# Designing a nanobody against an RNA polymerase alpha subunit C-terminal domain-containing protein

Target protein: MADTYRAWLRGVRKWQDIAVIDLREVDGLGKRLQMAGLKTLGEINEMDGPELLKLEGIGVGVVRRVRGIIKTCKSEERRRRPLTPSLQVRPPRNEPGQG

Starting nanobody: QVQLQESGGGLVQPGGSLRLSCSASGSTVRILAMGWYRQALGKQRELVANISRKGYTYYIDSVKGRFTISRDNAKNMVYLQMNSLKPEDTAVYFCNARAMVYVDGPRIAEYWGQGTQVTVSS

Computed backbone of the complex, before any changes:
């Protein structure tokens, strides 16, 4: 079986197709989402907070965490996949007191 | 409760086309996604195509470029346009819907049609 998270990292699959069971979280977030009946990040992205909170085993902490993952995925999608250099970031000025 | 009714199956020659339709009725629930699965004789049921409530589509590799899923939210209909049909596409095709239901507490449930036979043979 292809790992949908790894496929997304390589740019061959959209983040909406990432299966929740393939999420790389240490606290079993993907399993909690799967047990509530959710299958993919795309499906979750189309549900609002009240809809998600109604699901058994899904609390505000789970919702915030999965939405954070989705927000990161959307940000990565907007930057264009690894073919696009990072935006120019200038260092902060005026940190002389550190010295 | 959601009731799903498929139509459009039949016998067709290789290279031919069929259009499957599925209507969802009796529903007071919120339908999230609809899709098509198929089951060939002696094989496990497999996903073919899925469409989200906002129109995001997914296809398995073996049908990409040949099959197109679409939905009409106003009519609670989902369609599968199947072009360039091959003998390997022969199967019973099942409509699927995933919905938020509130009977016995809120949960995501899956609903299935009874299936429509598609046979691709000369």
């Amino acid at each position: 079986m292809a790992d949908t998270y790894r496929a997304w990292l390589r740019g061959v699959r959209k983040w909406q197709d990432i299966a929740v069971i393939d999420l790389r979280e240490v606290d079993g977030l993907g399993k909690r989402l799967q047990m509530a009946g959710l299958k993919t990040l795309g499906e979750i992205n189309e549900m609002d907070g009240p809809e998600l909170l109604k699901l058994e085993g899904i609390g505000v902490g789970v919702v915030r965490r999965v939405r954070g993952i989705i927000k990161t995925c959307k940000s990565e999608e907007r930057r264009r996949r690894p073919l696009t250099p990072s935006l120019q970031v200038r260092p902060p000025r005026n940190e002389p007191g550190q010295g | 409760q959601v009731q799903l009714q498929e139509s459009g199956g039949g016998l067709v020659q290789p290279g031919g086309s069929l259009r499957l339709s599925c209507s969802a009725s009796g529903s007071t629930v919120r339908i999230l996604a609809m899709g098509w699965y198929r089951q060939a004789l002696g094989k496990q049921r497999e996903l073919v195509a899925n469409i989200s409530r906002k129109g995001y589509t997914y296809y398995i590799d073996s049908v990409k470029g040949r099959f197109t899923i679409s939905r009409d939210n106003a009519k609670n209909m989902v369609y599968l346009q199947m072009n360039s049909l091959k003998p390997e596409d022969t199967a019973v095709y099942f409509c699927n819907a995933r919905a938020m239901v509130y009977v016995d507490g809120p949960r995501i449930a899956e609903y299935w049609g009874q299936g429509t036979q598609v046979t691709v043979s000369s």

The site combines the target's acidic Glu43, Glu46 and Glu51 with a nonpolar patch formed by Gly37, Leu38, Met47 and Leu55. The nanobody's CDR1 loop reaches target Glu51, CDR2 sits against Glu46, and CDR3 covers the patch.

Every structure and outcome here is a computed prediction, and no binding has been measured. Each step mutates the working design, the best nanobody so far. Numbering is sequential along each chain and follows no antibody scheme.

## The loops around the acidic residues

Problem 1. Is predicted binding tighter or looser after R53N and I108T?

Solution. Much looser. Binder Arg53 forms a salt bridge with target Glu51, and binder Ile108 rests on the nonpolar patch. The variant has no reliable placement. Losing the charge or putting a small polar threonine on the patch could each be responsible.

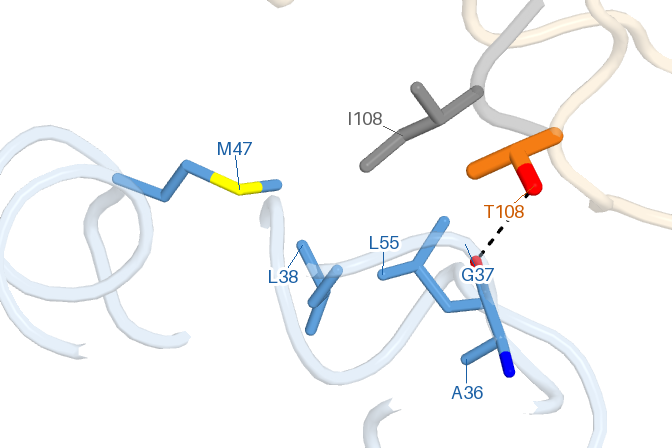
I108T beside target Gly37, Leu38, Met47 and Leu55, with the old side chain gray, the new one orange and the target's residues blue. Throughout, dashed lines are the polar contacts of just the one model drawn; only those that persist from model to model count as bonds in the text.

Problem 2. Is any binding penalty expected from S52H and E110Q?

Solution. Yes, a large one. Binder Ser52 hydrogen-bonds to target Glu46, while binder Glu110 pairs with target Lys39. Histidine may crowd its site and glutamine lacks the charge, but the variant's contacts are uncertain.

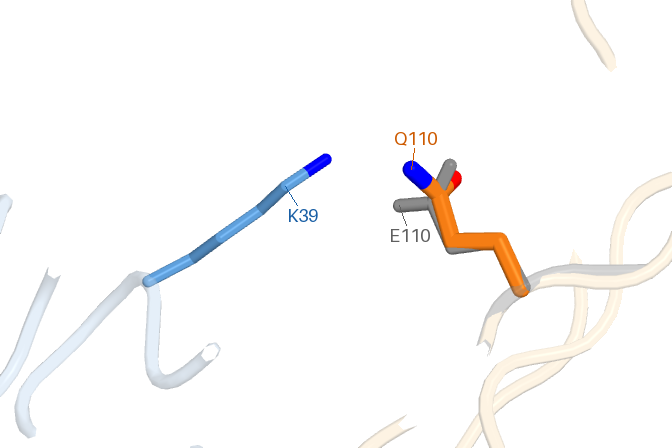
E110Q near target Lys39, overlaid on the earlier pose.

Problem 3. Say whether R53L with K54G hurts or helps modelled binding.

Solution. It hurts. Binder Arg53 and Lys54 both hydrogen-bond to target Glu46 through their backbones. Leucine cannot keep the salt bridge to target Glu51, and glycine may loosen the loop. No dependable pose emerges to check either idea.

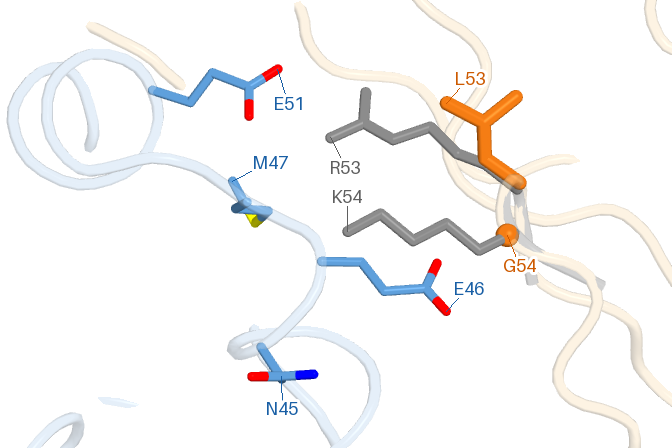
R53L and K54G near target Glu46 and Glu51, overlaid on the earlier pose.

Problem 4. Is K54H with R107L predicted to bind better than, worse than or the same as the working design?

Solution. Far worse. Binder Lys54 lies against target Glu46, whereas binder Arg107 only grazes target Leu55. The new arrangement is unclear, though shedding positive charge near an acidic surface is a plausible cost.

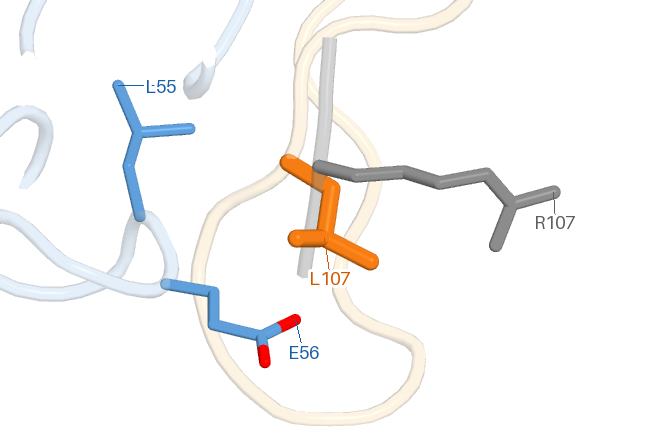
R107L near target Leu55 and Glu56, overlaid on the earlier pose.

Problem 5. Is computed binding tighter or looser after R30Y and R98Y?

Solution. Much looser. Binder Arg30 pairs with target Glu51. Binder Arg98 forms a salt bridge with target Glu43 and hydrogen-bonds to the Gly37 backbone, despite lying against the target's positive Lys39. Tyrosines cannot supply those salt bridges, and the variant finds no convincing position.

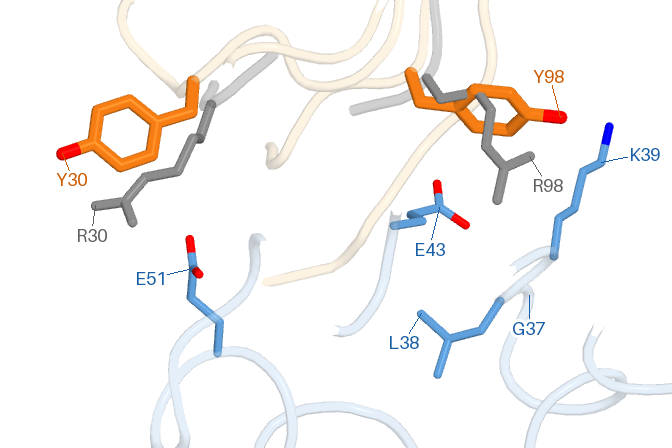
R30Y and R98Y near target Lys39, Glu43 and Glu51, overlaid on the earlier pose.

Problem 6. Is there any predicted binding penalty from R30K and R98L?

Solution. Yes, a heavy one. Lysine keeps the charge facing target Glu51, but leucine cannot make the polar contacts with target Glu43 and Gly37. Chemistry points to R98L, although the pose is uncertain and neither mutation is tested alone.

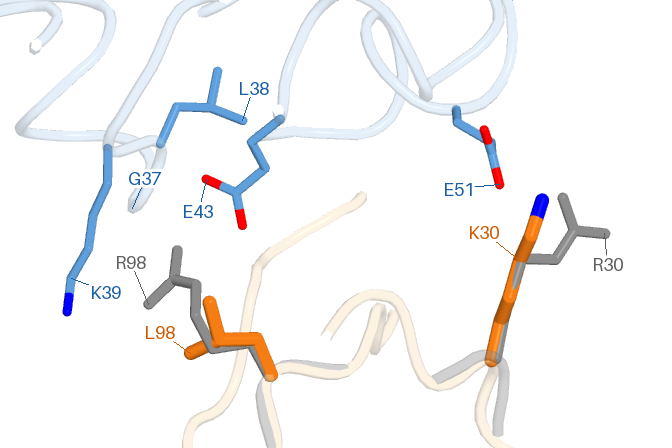
R30K and R98L near target Gly37, Glu43 and Glu51, overlaid on the earlier pose.

Problem 7. Say whether R30Y with R98F hurts or helps predicted binding.

Solution. It hurts badly. Both arginines give way to uncharged rings, and again no trustworthy pose results. Bulk apparently does not replace charge opposite target Glu43 and Glu51. The starting nanobody remains the working design.

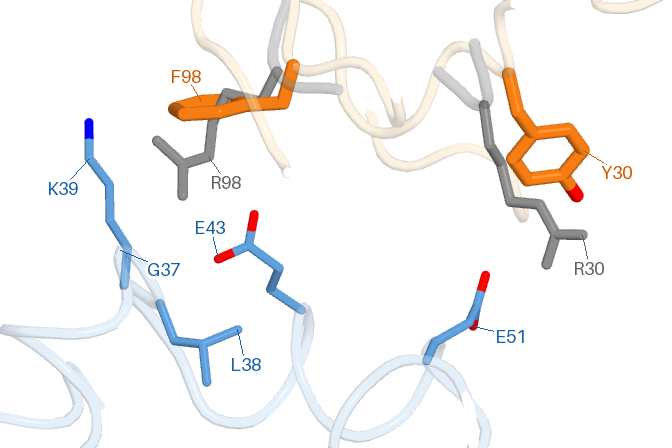
R30Y and R98F near target Gly37, Glu43 and Glu51, overlaid on the earlier pose.

## The edge of CDR2

Problem 8. Is Y56R with Y58H better than, worse than or the same as the working design in modelled binding?

Solution. Better, and both mutations carry forward. Binder Tyr56 lies against target Lys14 and Gln16. Arginine keeps the Gln16 contact and adds a salt bridge to target Asp17, a likely source of the gain. Binder Tyr58 skims target Arg13 and Asp17, while histidine makes no lasting contact. Elsewhere, binder Arg53 loses its hydrogen bond to the backbone of target Glu46.

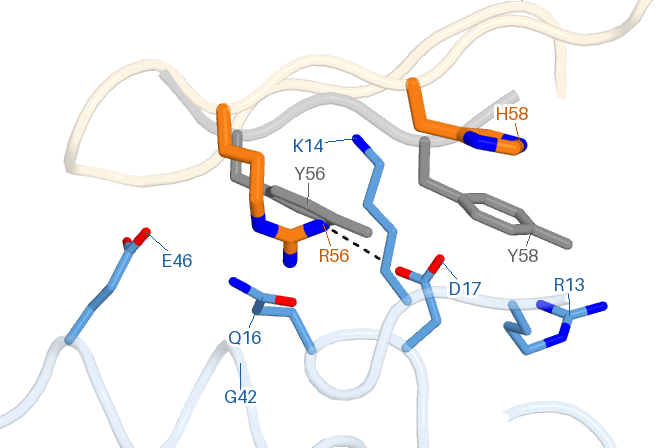
Y56R and Y58H beside target Arg13, Lys14, Gln16 and Asp17.

## CDR3 and the nonpolar patch

Problem 9. Should we expect tighter or looser binding after M100L and I108R?

Solution. Much looser, by prediction. Binder Met100 touches target Glu51 and Leu55. Binder Ile108 covers the patch and now shares a backbone hydrogen bond with target Ala36. A charge probably suits that surface poorly, but the variant cannot be placed reliably.

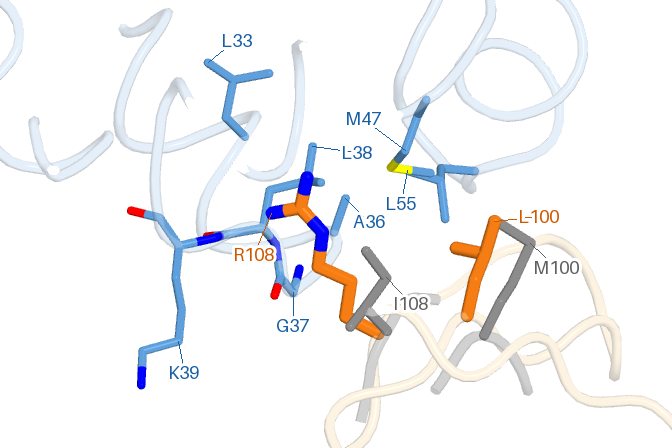
M100L and I108R near target Leu38, Met47 and Leu55, overlaid on the earlier pose.

Problem 10. Is any binding penalty computed for D104P and G105V?

Solution. None; it is a predicted bonus, and both mutations are kept. Binder Asp104 and Gly105 only brush target Glu56. Afterwards Val105 packs against it, while Pro104 has no steady partner. Added packing, a stiffer loop and less negative charge near Glu56 may all contribute.

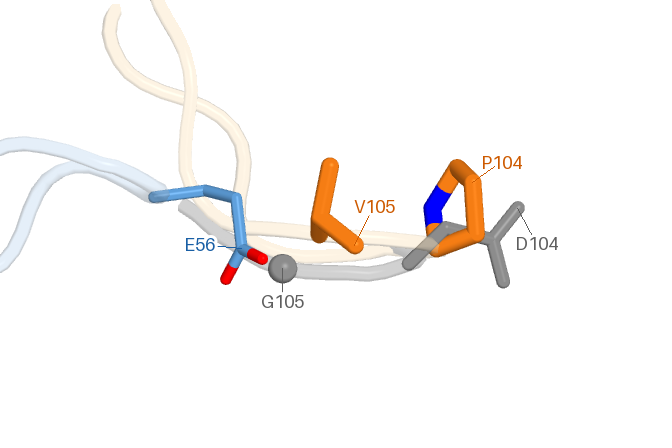
D104P and G105V beside target Glu56.

Problem 11. Say whether P106I with I108T hurts or helps expected binding.

Solution. It hurts greatly. Binder Pro106 shares a backbone hydrogen bond with target Glu56, and binder Ile108 sits on target Gly37, Leu38 and Leu55. The new contacts are unresolved. Threonine at 108 also features in the first step's loss, suggesting that the patch prefers a larger nonpolar group.

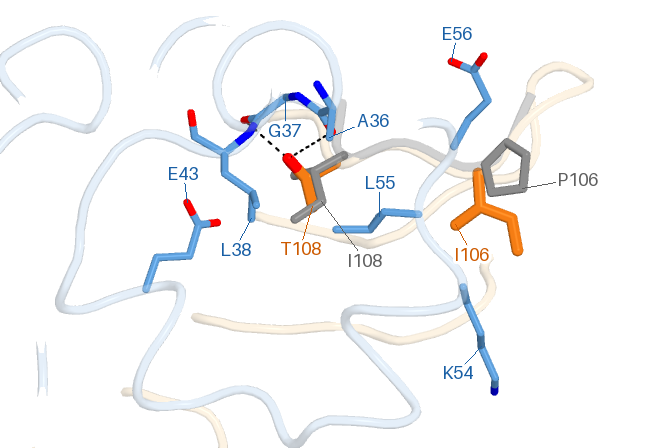
P106I and I108T beside target Gly37, Leu38, Leu55 and Glu56.

Problem 12. Is S52D with P106G predicted to bind better than, worse than or the same as the working design?

Solution. Worse. Glycine preserves the backbone bond to target Glu56, but binder Asp52 replaces serine's hydrogen bond with a like charge beside target Glu46. The backbones of binder Arg53 and Lys54 release Glu46, although Arg53 gains a bond to its backbone and Lys54 a salt bridge with it. Repulsion is a likely cost, and a floppier CDR3 may add to it.

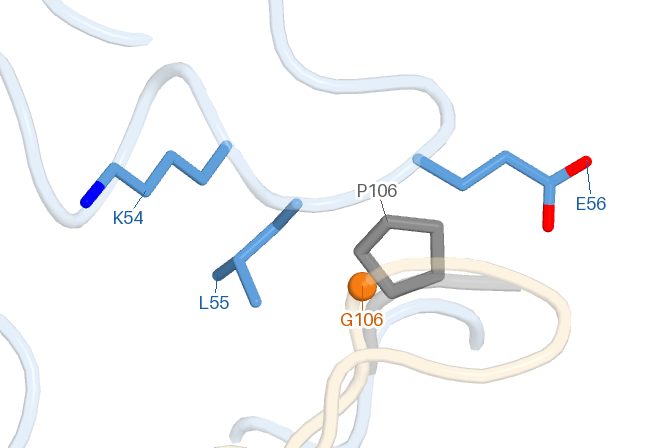
P106G beside target Lys54, Leu55 and Glu56.

Problem 13. Is modelled binding tighter or looser after R53Y and I108R?

Solution. Far looser. The pair removes the charge that meets target Glu51 and introduces one over target Leu38 and Leu55. Either could explain the loss, and no credible pose is available to separate them.

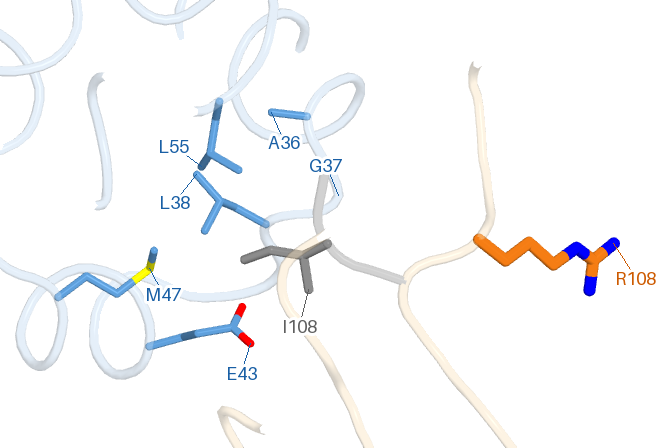
I108R near target Leu38, Met47 and Leu55, overlaid on the earlier pose.

## Around target Glu51 and across the site

Problem 14. Do R30K and H58K bring any predicted binding penalty?

Solution. None; they bring a bonus and join the working design. By now neither binder Arg30 nor His58 holds a steady target contact. Lys30 forms a salt bridge with target Glu51, and Lys58 lies against target Asp17 and pairs with its charge. Either or both may account for the gain.

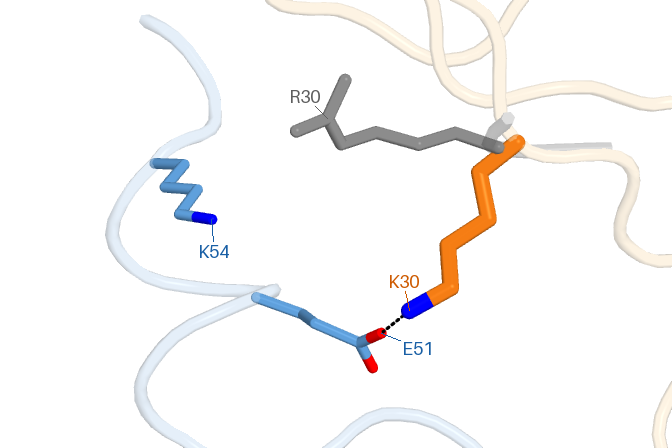
R30K beside target Glu51 and Lys54.

Problem 15. Say whether R98Y with R107T hurts or helps computed binding.

Solution. It hurts severely. Binder Arg107 makes only glancing contacts around target Ala36 and Leu55, whereas binder Arg98 engages target Glu43 and Gly37. The variant's position is unsettled, but losing Arg98 is the likelier cause, in line with its earlier replacements.

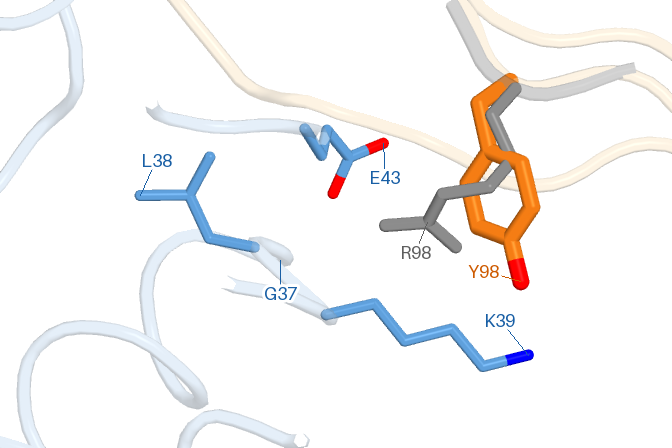
R98Y near target Gly37, Lys39 and Glu43, overlaid on the earlier pose.

Problem 16. Is R53L with R107Q better than, worse than or the same as the working design in predicted binding?

Solution. Far worse. Binder Leu53 keeps its own backbone bond to target Glu46 but lacks arginine's bonds to target Glu51 and the Glu46 backbone. Binder position 107 stays marginal. Binder Lys58 also loses its salt bridge to target Asp17, and binder Pro106 its bond to target Glu56, suggesting a wider disturbance.

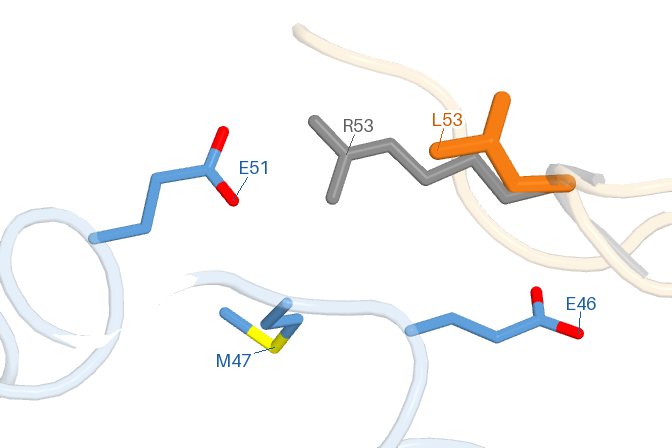
R53L beside target Glu46, Met47 and Glu51.

Problem 17. Is predicted binding tighter or looser after S52G and M100R?

Solution. Much looser. Binder Gly52 lacks serine's hydrogen bond to target Glu46. Binder Arg100 keeps methionine's contact with target Leu55 and bonds to the Glu51 backbone, but approaches the target's positive Lys54. The lost bond and the repulsion may outweigh new packing of binder Leu32 against target Glu43 and Met47.

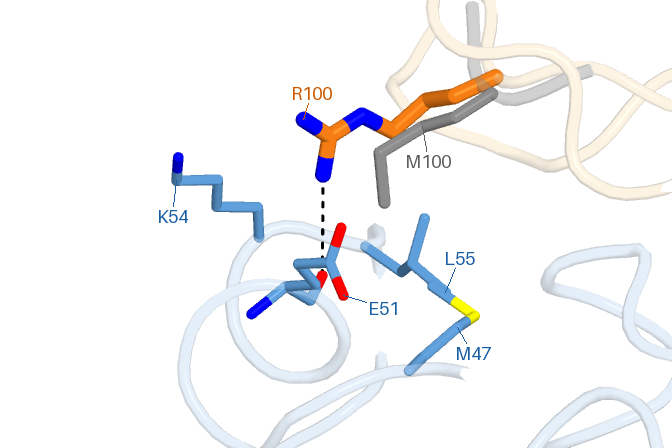
M100R beside target Met47, Glu51, Lys54 and Leu55.

## The whole interface

The best design comes from step 14 and carries R30K, Y56R, Y58K, D104P and G105V. It is predicted to bind far better than the start, with moderate confidence in its modelled interface.

Final nanobody: QVQLQESGGGLVQPGGSLRLSCSASGSTVKILAMGWYRQALGKQRELVANISRKGRTKYIDSVKGRFTISRDNAKNMVYLQMNSLKPEDTAVYFCNARAMVYVPVPRIAEYWGQGTQVTVSS

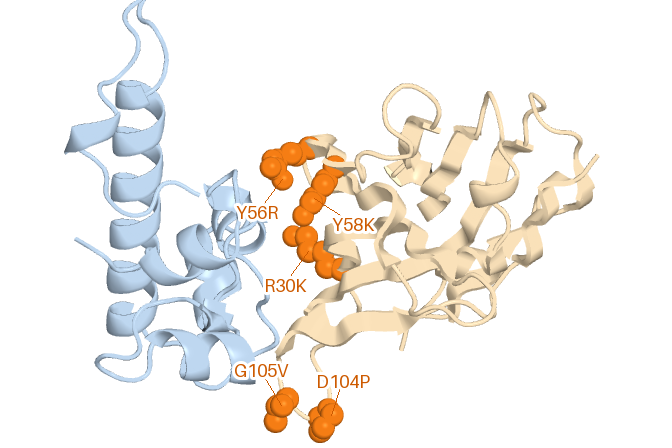
The final complex, with the target pale blue, the binder pale orange and side chains that differ from the start as orange spheres.

Because the mutations come in pairs, the role of each position is an inference. The predictions favor positive side chains facing the target's acidic residues: binder Arg98 at target Glu43, binder Arg53 and Lys30 at target Glu51, and binder Arg56 and Lys58 at target Asp17. Beside target Glu46, they favor the binder's small, hydrogen-bonding Ser52 together with Lys54.

In CDR3, they favor nonpolar Ile108 and Met100 over the patch, with the binder's Pro104, Val105 and Pro106 forming the stretch near target Glu56. They argue against uncharged replacements at binder positions 53 and 98, polar or charged groups at 108, an acid at 52, and a positive charge at 100 next to target Lys54.